# Designing a minibinder against Cmr5

Our target is the CRISPR type III-B/RAMP module-associated protein Cmr5.

Target sequence: MNLEYEAAKTAHYIVKECEQGGISSREVENVITKTLGVLQENGIYGCIIYLYSLSDDKESNNIIISKLLQMLKLLGVETPVNVNDYENVLKFIIDNVCNDLEKLLMLKQLWEQTLVYARYASKARK

Starting binder: MAKITKERLERLLRAYEGAIRDLEGAKRLAEALGDKTGAELADDFARKLERQAEELARLIEEFERNN

Computed backbone of the complex, before any changes:
Amino acid sequence: MNLEYEAAKTAHYIVKECEQGGISSREVENVITKTLGVLQENGIYGCIIYLYSLSDDKESNNIIISKLLQMLKLLGVETPVNVNDYENVLKFIIDNVCNDLEKLLMLKQLWEQTLVYARYASKARK
Amino acid sequence: MAKITKERLERLLRAYEGAIRDLEGAKRLAEALGDKTGAELADDFARKLERQAEELARLIEEFERNN
């Protein structure tokens, strides 16, 4: 499994789907940049908390969290069935990722690389 | 592990410490957002990792005494 390739592919789809949803490249870049900062400072848990705090009516954060959660399959973990249930997603991550320090560290690195690539991709589309 | 050394145990301890720092940050973020559930879950898991890290630290001390 080439994790760098999977991160770049996921990043491409994040930006593409945001653009297809009519979200400006500036808004996409801003959300991605903030999300990356939150991930770097607070880990995958903080990242999830942050993205769901923005989910009231923002399409970009819903796209981002959906794509990031789909990457769990790369670690051999099933994705959460109901991504709209915030508490369920947090408990799922605790039970299936955070109980294994290796998976936790790999997921953080994978999400970070994805968001770095997505930031570059959103800048290129301006 | 194929080979256990003090250096490998110390790297694992640093990984625990990093994860704990991340969860403490996530707890503070959840508190700032008024997210009581998120803060409680982050705190609970941080405490679990702290207990595991304390056990690992004791193992490192035992490794040093025996070597």
């Amino acid at each position: 499994m080439n994790l760098e390739y999977e991160a770049a592919k996921t990043a491409h789809y994040i930006v593409k789907e945001c653009e297809q949803g009519g979200i400006s490249s500036r808004e996409v870049e801003n959300v991605i940049t903030k999300t990356l900062g939150v991930l770097q400072e607070n880990g995958i848990y903080g990242c999830i908390i942050y993205l769901y705090s923005l989910s009231d009516d923002k399409e970009s954060n819903n796209i981002i969290i959906s794509k990031l959660l789909q990457m769990l399959k790369l670690l051999g973990v099933e994705t959460p069935v109901n991504v709209n249930d915030y508490e369920n997603v947090l408990k799922f991550i605790i039970d299936n990722v955070c109980n294994d320090l290796e998976k936790l560290l790999m997921l953080k690195q994978l999400w970070e690389q994805t968001l770095v690539y997505a930031r570059y991709a959103s800048k290129a589309r301006k | 592990m194929a080979k256990i050394t003090k250096e490998r145990l110390e790297r694992l301890l640093r990984a625990y410490e990093g994860a704990i720092r991340d969860l403490e940050g996530a707890k503070r973020l959840a508190e700032a957002l008024g997210d009581k559930t998120g803060a409680e879950l982050a705190d609970d898991f941080a405490r679990k990792l702290e207990r595991q890290a304390e056990e690992l630290a004791r193992l490192i001390e035992e490794f040093e005494r025996n070597n």

Every structure and binding effect here comes from computation rather than laboratory testing.

## 1. A15→K

We begin in the binder's first helix, where A15 grazes target L101 and L105. The substitution is predicted to help binding. Lysine packs against L105, probably because its long hydrocarbon stem reaches further than alanine's methyl. This mutant becomes the parent, the best design so far and our basis for comparison.

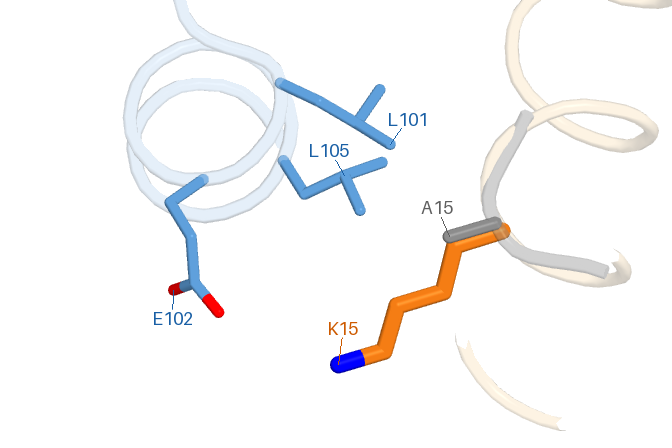
A15→K near target L101, E102 and L105, with the old side chain gray, the new one orange and target residues blue. Here and below, any dashes link polar atoms that lie close in one sampled model; a bond that most other predictions lack is treated as absent in the text.

## 2. L29→I + G38→L

Binder L29, in the first helix, rests on target G46 and I49, while binder G38, in the second, brushes target Y45, I49, Y86 and L90. The mutant is predicted to engage the target far less tightly than the parent. No reliable bound arrangement emerges. Either isoleucine's branching or leucine's bulk could be responsible.

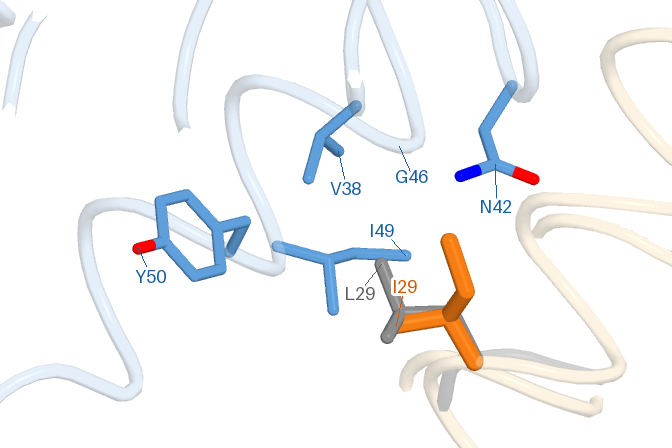
L29→I laid onto the parent's pose, with target V38, N42, G46, I49 and Y50.

## 3. L29→F

Now only the leucine facing target G46 and I49 changes. Predicted binding deteriorates sharply. The model cannot place the binder with confidence; perhaps a rigid ring fits poorly where leucine sits.

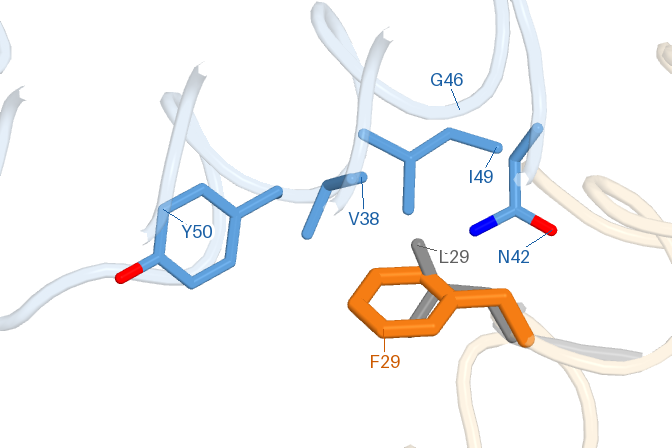
L29→F with target V38, N42, G46, I49 and Y50.

## 4. D22→G + L33→V

In the first helix, binder D22 lies against target N42 and G43 and forms a salt bridge with target K108; binder L33 meets target S53. The computed effect on engagement is a large reduction, with no dependable pose. Glycine removes the charge and valine shortens the reach, and both favor helices less, but we cannot apportion the blame.

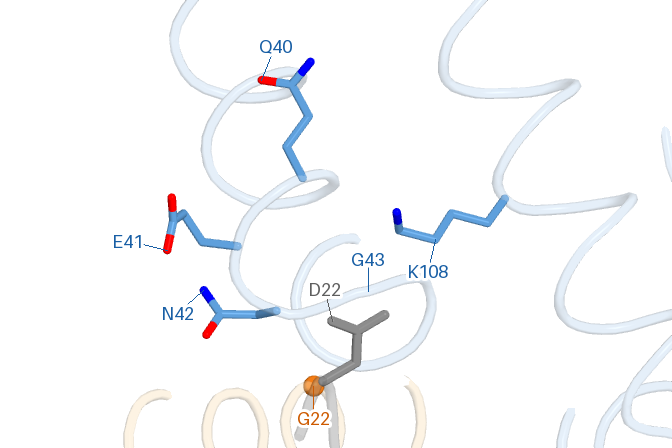
D22→G with target Q40, E41, N42, G43 and K108.

## 5. A30→S

Binder A30, also in the first helix, presses its methyl against target I49. With serine here, the binder's hold is expected to loosen greatly. The docking is uncertain, though a hydroxyl may be unwelcome beside this greasy side chain.

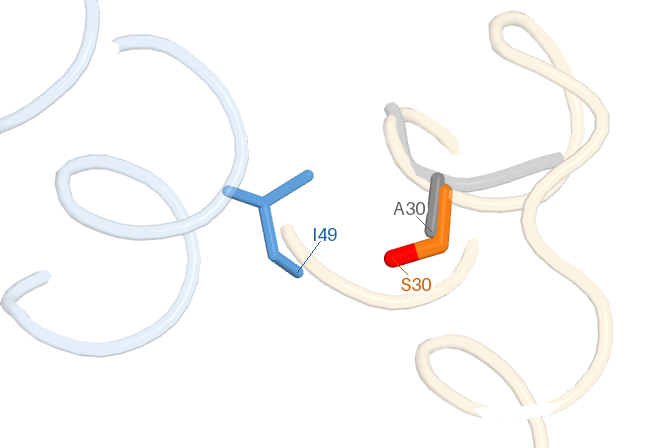
A30→S beside target I49.

## 6. L49→Y

Binder L49, in the second helix, has no lasting contact with the target. Tyrosine is predicted to help binding. It hydrogen-bonds to the backbone of target C98 and packs against target L101 and L104, so a nonpolar ring with a polar tip seems to suit this patch. We carry it forward.

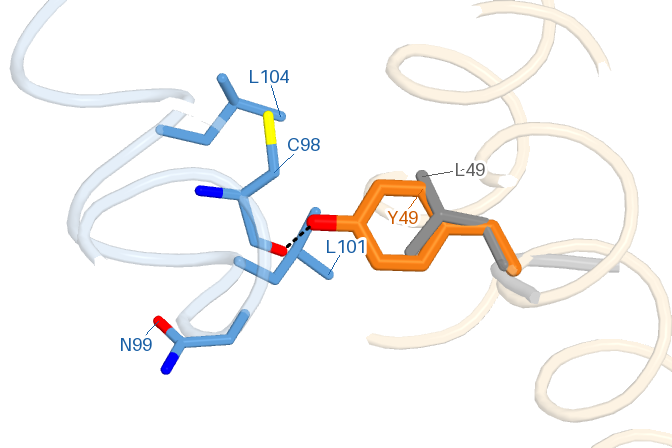
L49→Y with target C98, N99, L101 and L104.

## 7. T37→A

Near the start of the second helix, binder T37 leans on target E87. The alanine mutant is predicted to engage less tightly than the parent. The position loses steady contact, suggesting that threonine's extra reach contributes. We keep T37.

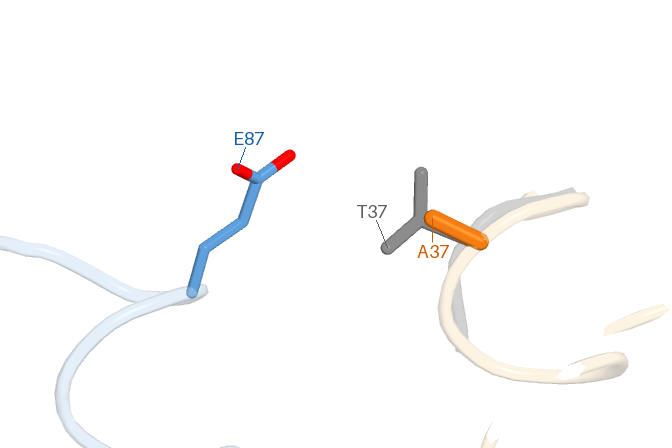
T37→A beside target E87.

## 8. L29→F

We revisit the leucine over target G46 and I49, now with binder Y49 in place. Predicted binding again deteriorates sharply. This time we can see the ring against target V38, I49 and Y50, while binder L33 loses target S53. The ring may be pushing the helix out of its seat.

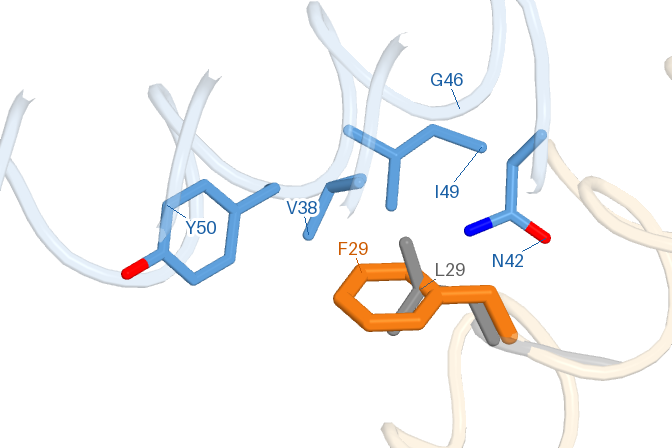
L29→F with target V38, N42, G46, I49 and Y50.

## 9. L41→E

Binder L41, in the second helix, lies against target L90 and I94. The modelled effect is reduced engagement. Glutamate keeps only I94. Binder F45 picks up target N99, but binder L23 loses target Y45 and binder Y49 loses target L104. A charge probably suits this hydrophobic spot poorly.

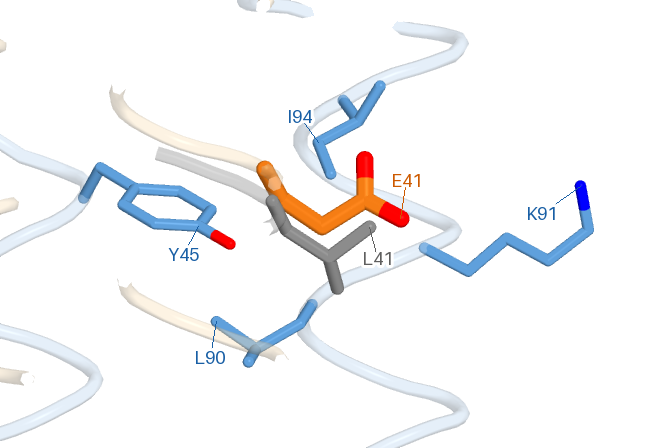
L41→E with target Y45, L90, K91 and I94.

## 10. Y49→R

Binder Y49 bonds to the backbone of target C98 and covers target L101 and L104. With arginine, the hold is expected to loosen. The backbone bond survives, and binder T37 gains a hydrogen bond to target E87, but both leucine contacts go. The ring's packing apparently matters.

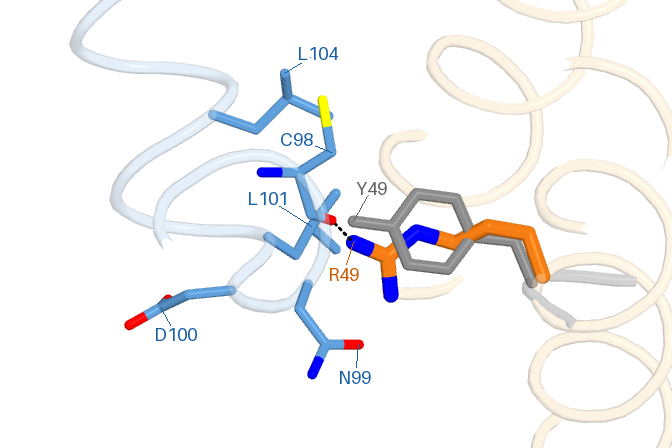
Y49→R with target C98, N99, D100, L101 and L104.

## 11. L29→P + G38→L

Binder L29 sits on target G46 and I49, and the backbone of binder G38 now hydrogen-bonds to target Y45. This pair is predicted to hinder binding severely, leaving no trustworthy pose. Proline could break the first helix and leucine could crowd the interface; either might suffice.

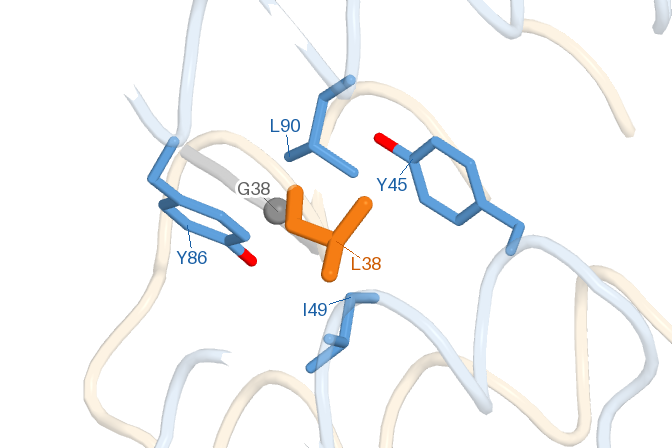
G38→L laid onto the parent's pose, with target Y45, I49, Y86 and L90.

## 12. F45→M + F63→H

In the second helix, binder F45 contacts target I94 and C98, while binder F63 has no regular target partner. The mutant is predicted to engage more tightly than the parent, and replaces it.

Methionine keeps both contacts and adds target Y45, which binder L23 releases. Binder Y49 gains hydrogen bonds to the backbone of target D100 and L101, and H63 stays off the interface. Methionine's flexibility may let the helix settle, but neither substitution is tested alone.

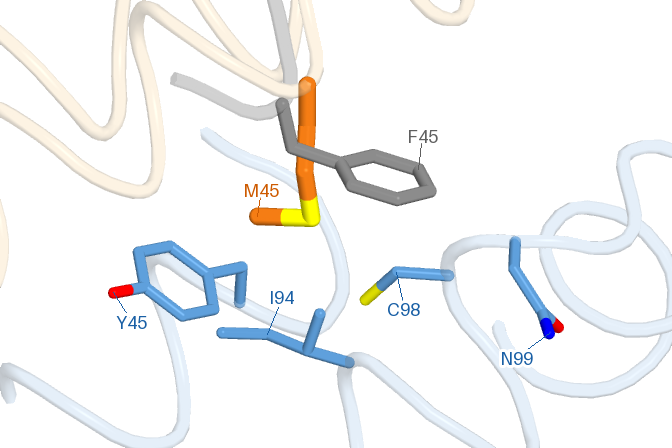
F45→M with target Y45, I94, C98 and N99.

## 13. D22→Y + A30→R + A42→L + Y49→F

Binder D22 meets target N42, G43 and K108. Binder A30 skims target I49, and binder A42, in the second helix, rests on target Y45. Binder Y49 bonds to the target backbone at C98, D100 and L101 and packs against C98, L101 and L104.

Predicted binding deteriorates drastically, and no convincing complex forms. Removing a salt bridge and a hydroxyl while enlarging two small residues offers several possible causes, which we cannot separate.

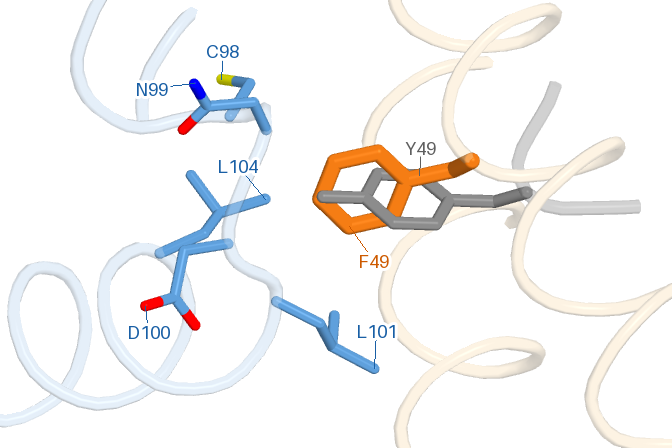
Y49→F with target C98, N99, D100, L101 and L104.

## 14. Y49→L

Here we restore the original leucine, replacing the tyrosine that engages target C98, D100, L101 and L104. The computed effect is reduced engagement. Leucine only grazes C98, and binder G38 loses its bond to target Y45. Binder L23, A30 and T37 settle against target Y45, I49 and E87 respectively, but that seems not to replace tyrosine's combined packing and bonding.

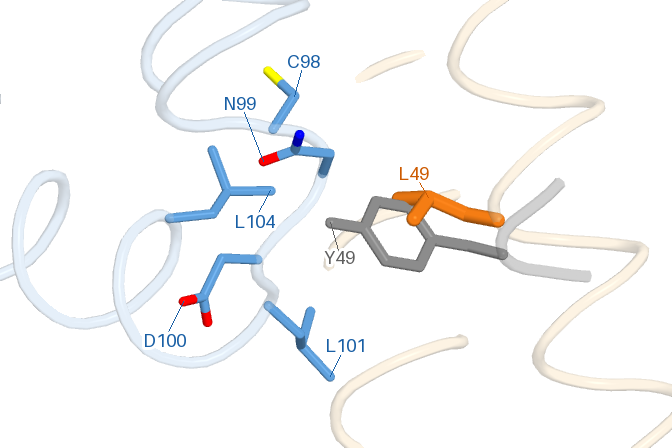
Y49→L with target C98, N99, D100, L101 and L104.

## 15. K3→G + L23→F + G38→A + L59→M

Binder L23, in the first helix, just reaches target Y45, to which the backbone of binder G38 bonds. Binder K3, in the opening loop, and L59, in the second helix, make no sustained target contact. With these substitutions the hold is expected to tighten, and we have a new parent.

F23 packs against target Y45, C98 and L104. A38 keeps the backbone bond and adds target I49, while G3 and M59 remain uninvolved. Target N99 gains packing from binder M45 and a hydrogen bond from binder K48. In exchange, binder L41 loses target I94, M45 loses target Y45, and binder Y49 loses its bond to target D100. Better filling at binder positions 23 and 38 is a plausible explanation, though no substitution is isolated.

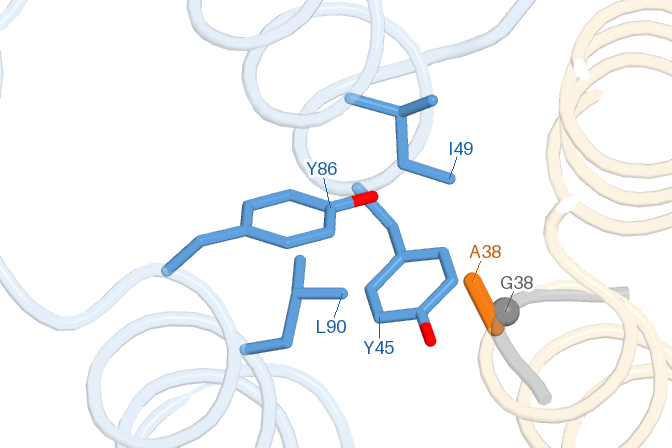
G38→A with target Y45, I49, Y86 and L90.

## 16. A30→W

Binder A30 is only lightly in contact with target I49. Tryptophan is predicted to hinder binding severely. It reaches target I49 and Y86, and binder K48 bonds to the backbone of target N99, but binder L29 loses target Y50 and M45 loses N99. Taken with the serine result, this suggests the site needs something both small and nonpolar.

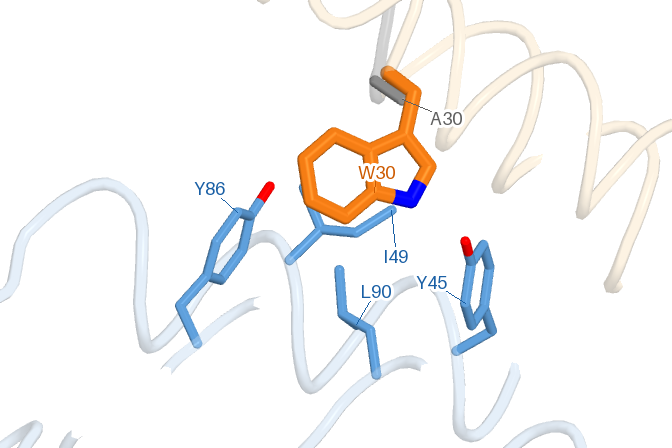
A30→W with target Y45, I49, Y86 and L90.

## 17. R21→Q

Binder R21, in the first helix, makes only a glancing contact with target E41. The mutant is predicted to engage about as tightly as the parent. Glutamine's contact is equally faint, so the charge probably contributes little. The parent stays.

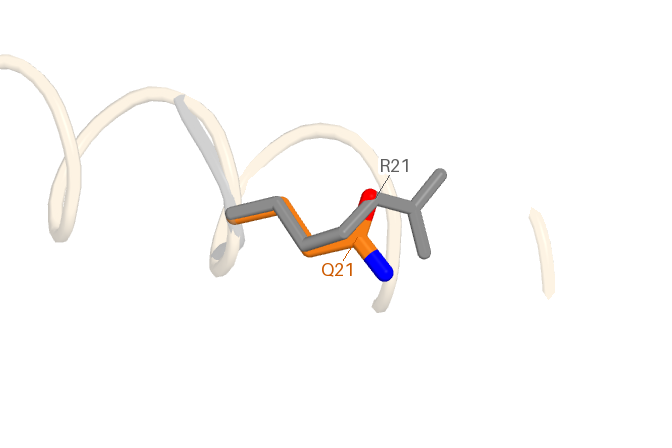
A close-up of R21→Q, with no target residue near enough to be drawn.

## What Cmr5 wants from a binder

The best design is mutant 15, carrying K3→G + A15→K + L23→F + G38→A + F45→M + L49→Y + L59→M + F63→H. Its interface is confidently modelled, and its predicted binding is far better than the starting binder's.

Final binder: MAGITKERLERLLRKYEGAIRDFEGAKRLAEALGDKTAAELADDMARKYERQAEELARMIEEHERNN

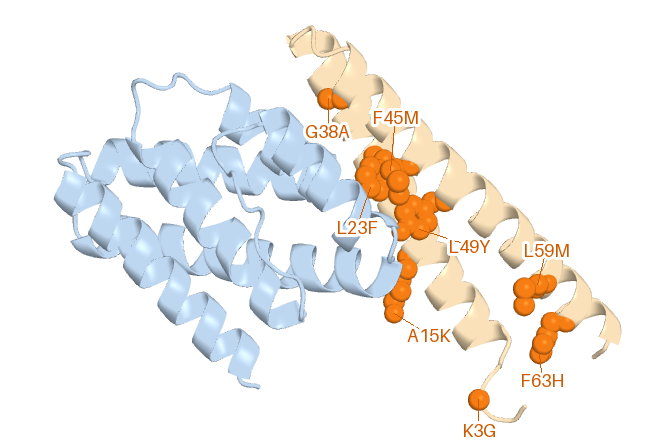
The final complex, with the target pale blue, the binder pale orange and side chains that differ from the start as orange spheres.

The predictions favor small residues against the target helix bearing Y45 and I49, where binder A26, A30, A38 and A42 lie. They favor leucine at binder position 29, over target G46, I49 and Y50, with binder L33 alongside on target S53.

Larger side chains suit the target surface from I94 to L105. The clearest preference is tyrosine at binder position 49, offering both a ring and backbone hydrogen bonds. Binder K15 reaches target L105, binder Y16 covers target L101, and binder F23 and M45 add packing around target C98, although those last two arrive with other substitutions.

The favored design also pairs binder D22 with target K108, binder D35 with target Y86, and binder K48 with target N99, though none of these polar links is tested alone. On the binder, the predictions argue against a ring at position 29, a hydroxyl or bulk at 30, trimming T37, a negative charge at 41, and trading Y49 for a side chain that offers only half its chemistry.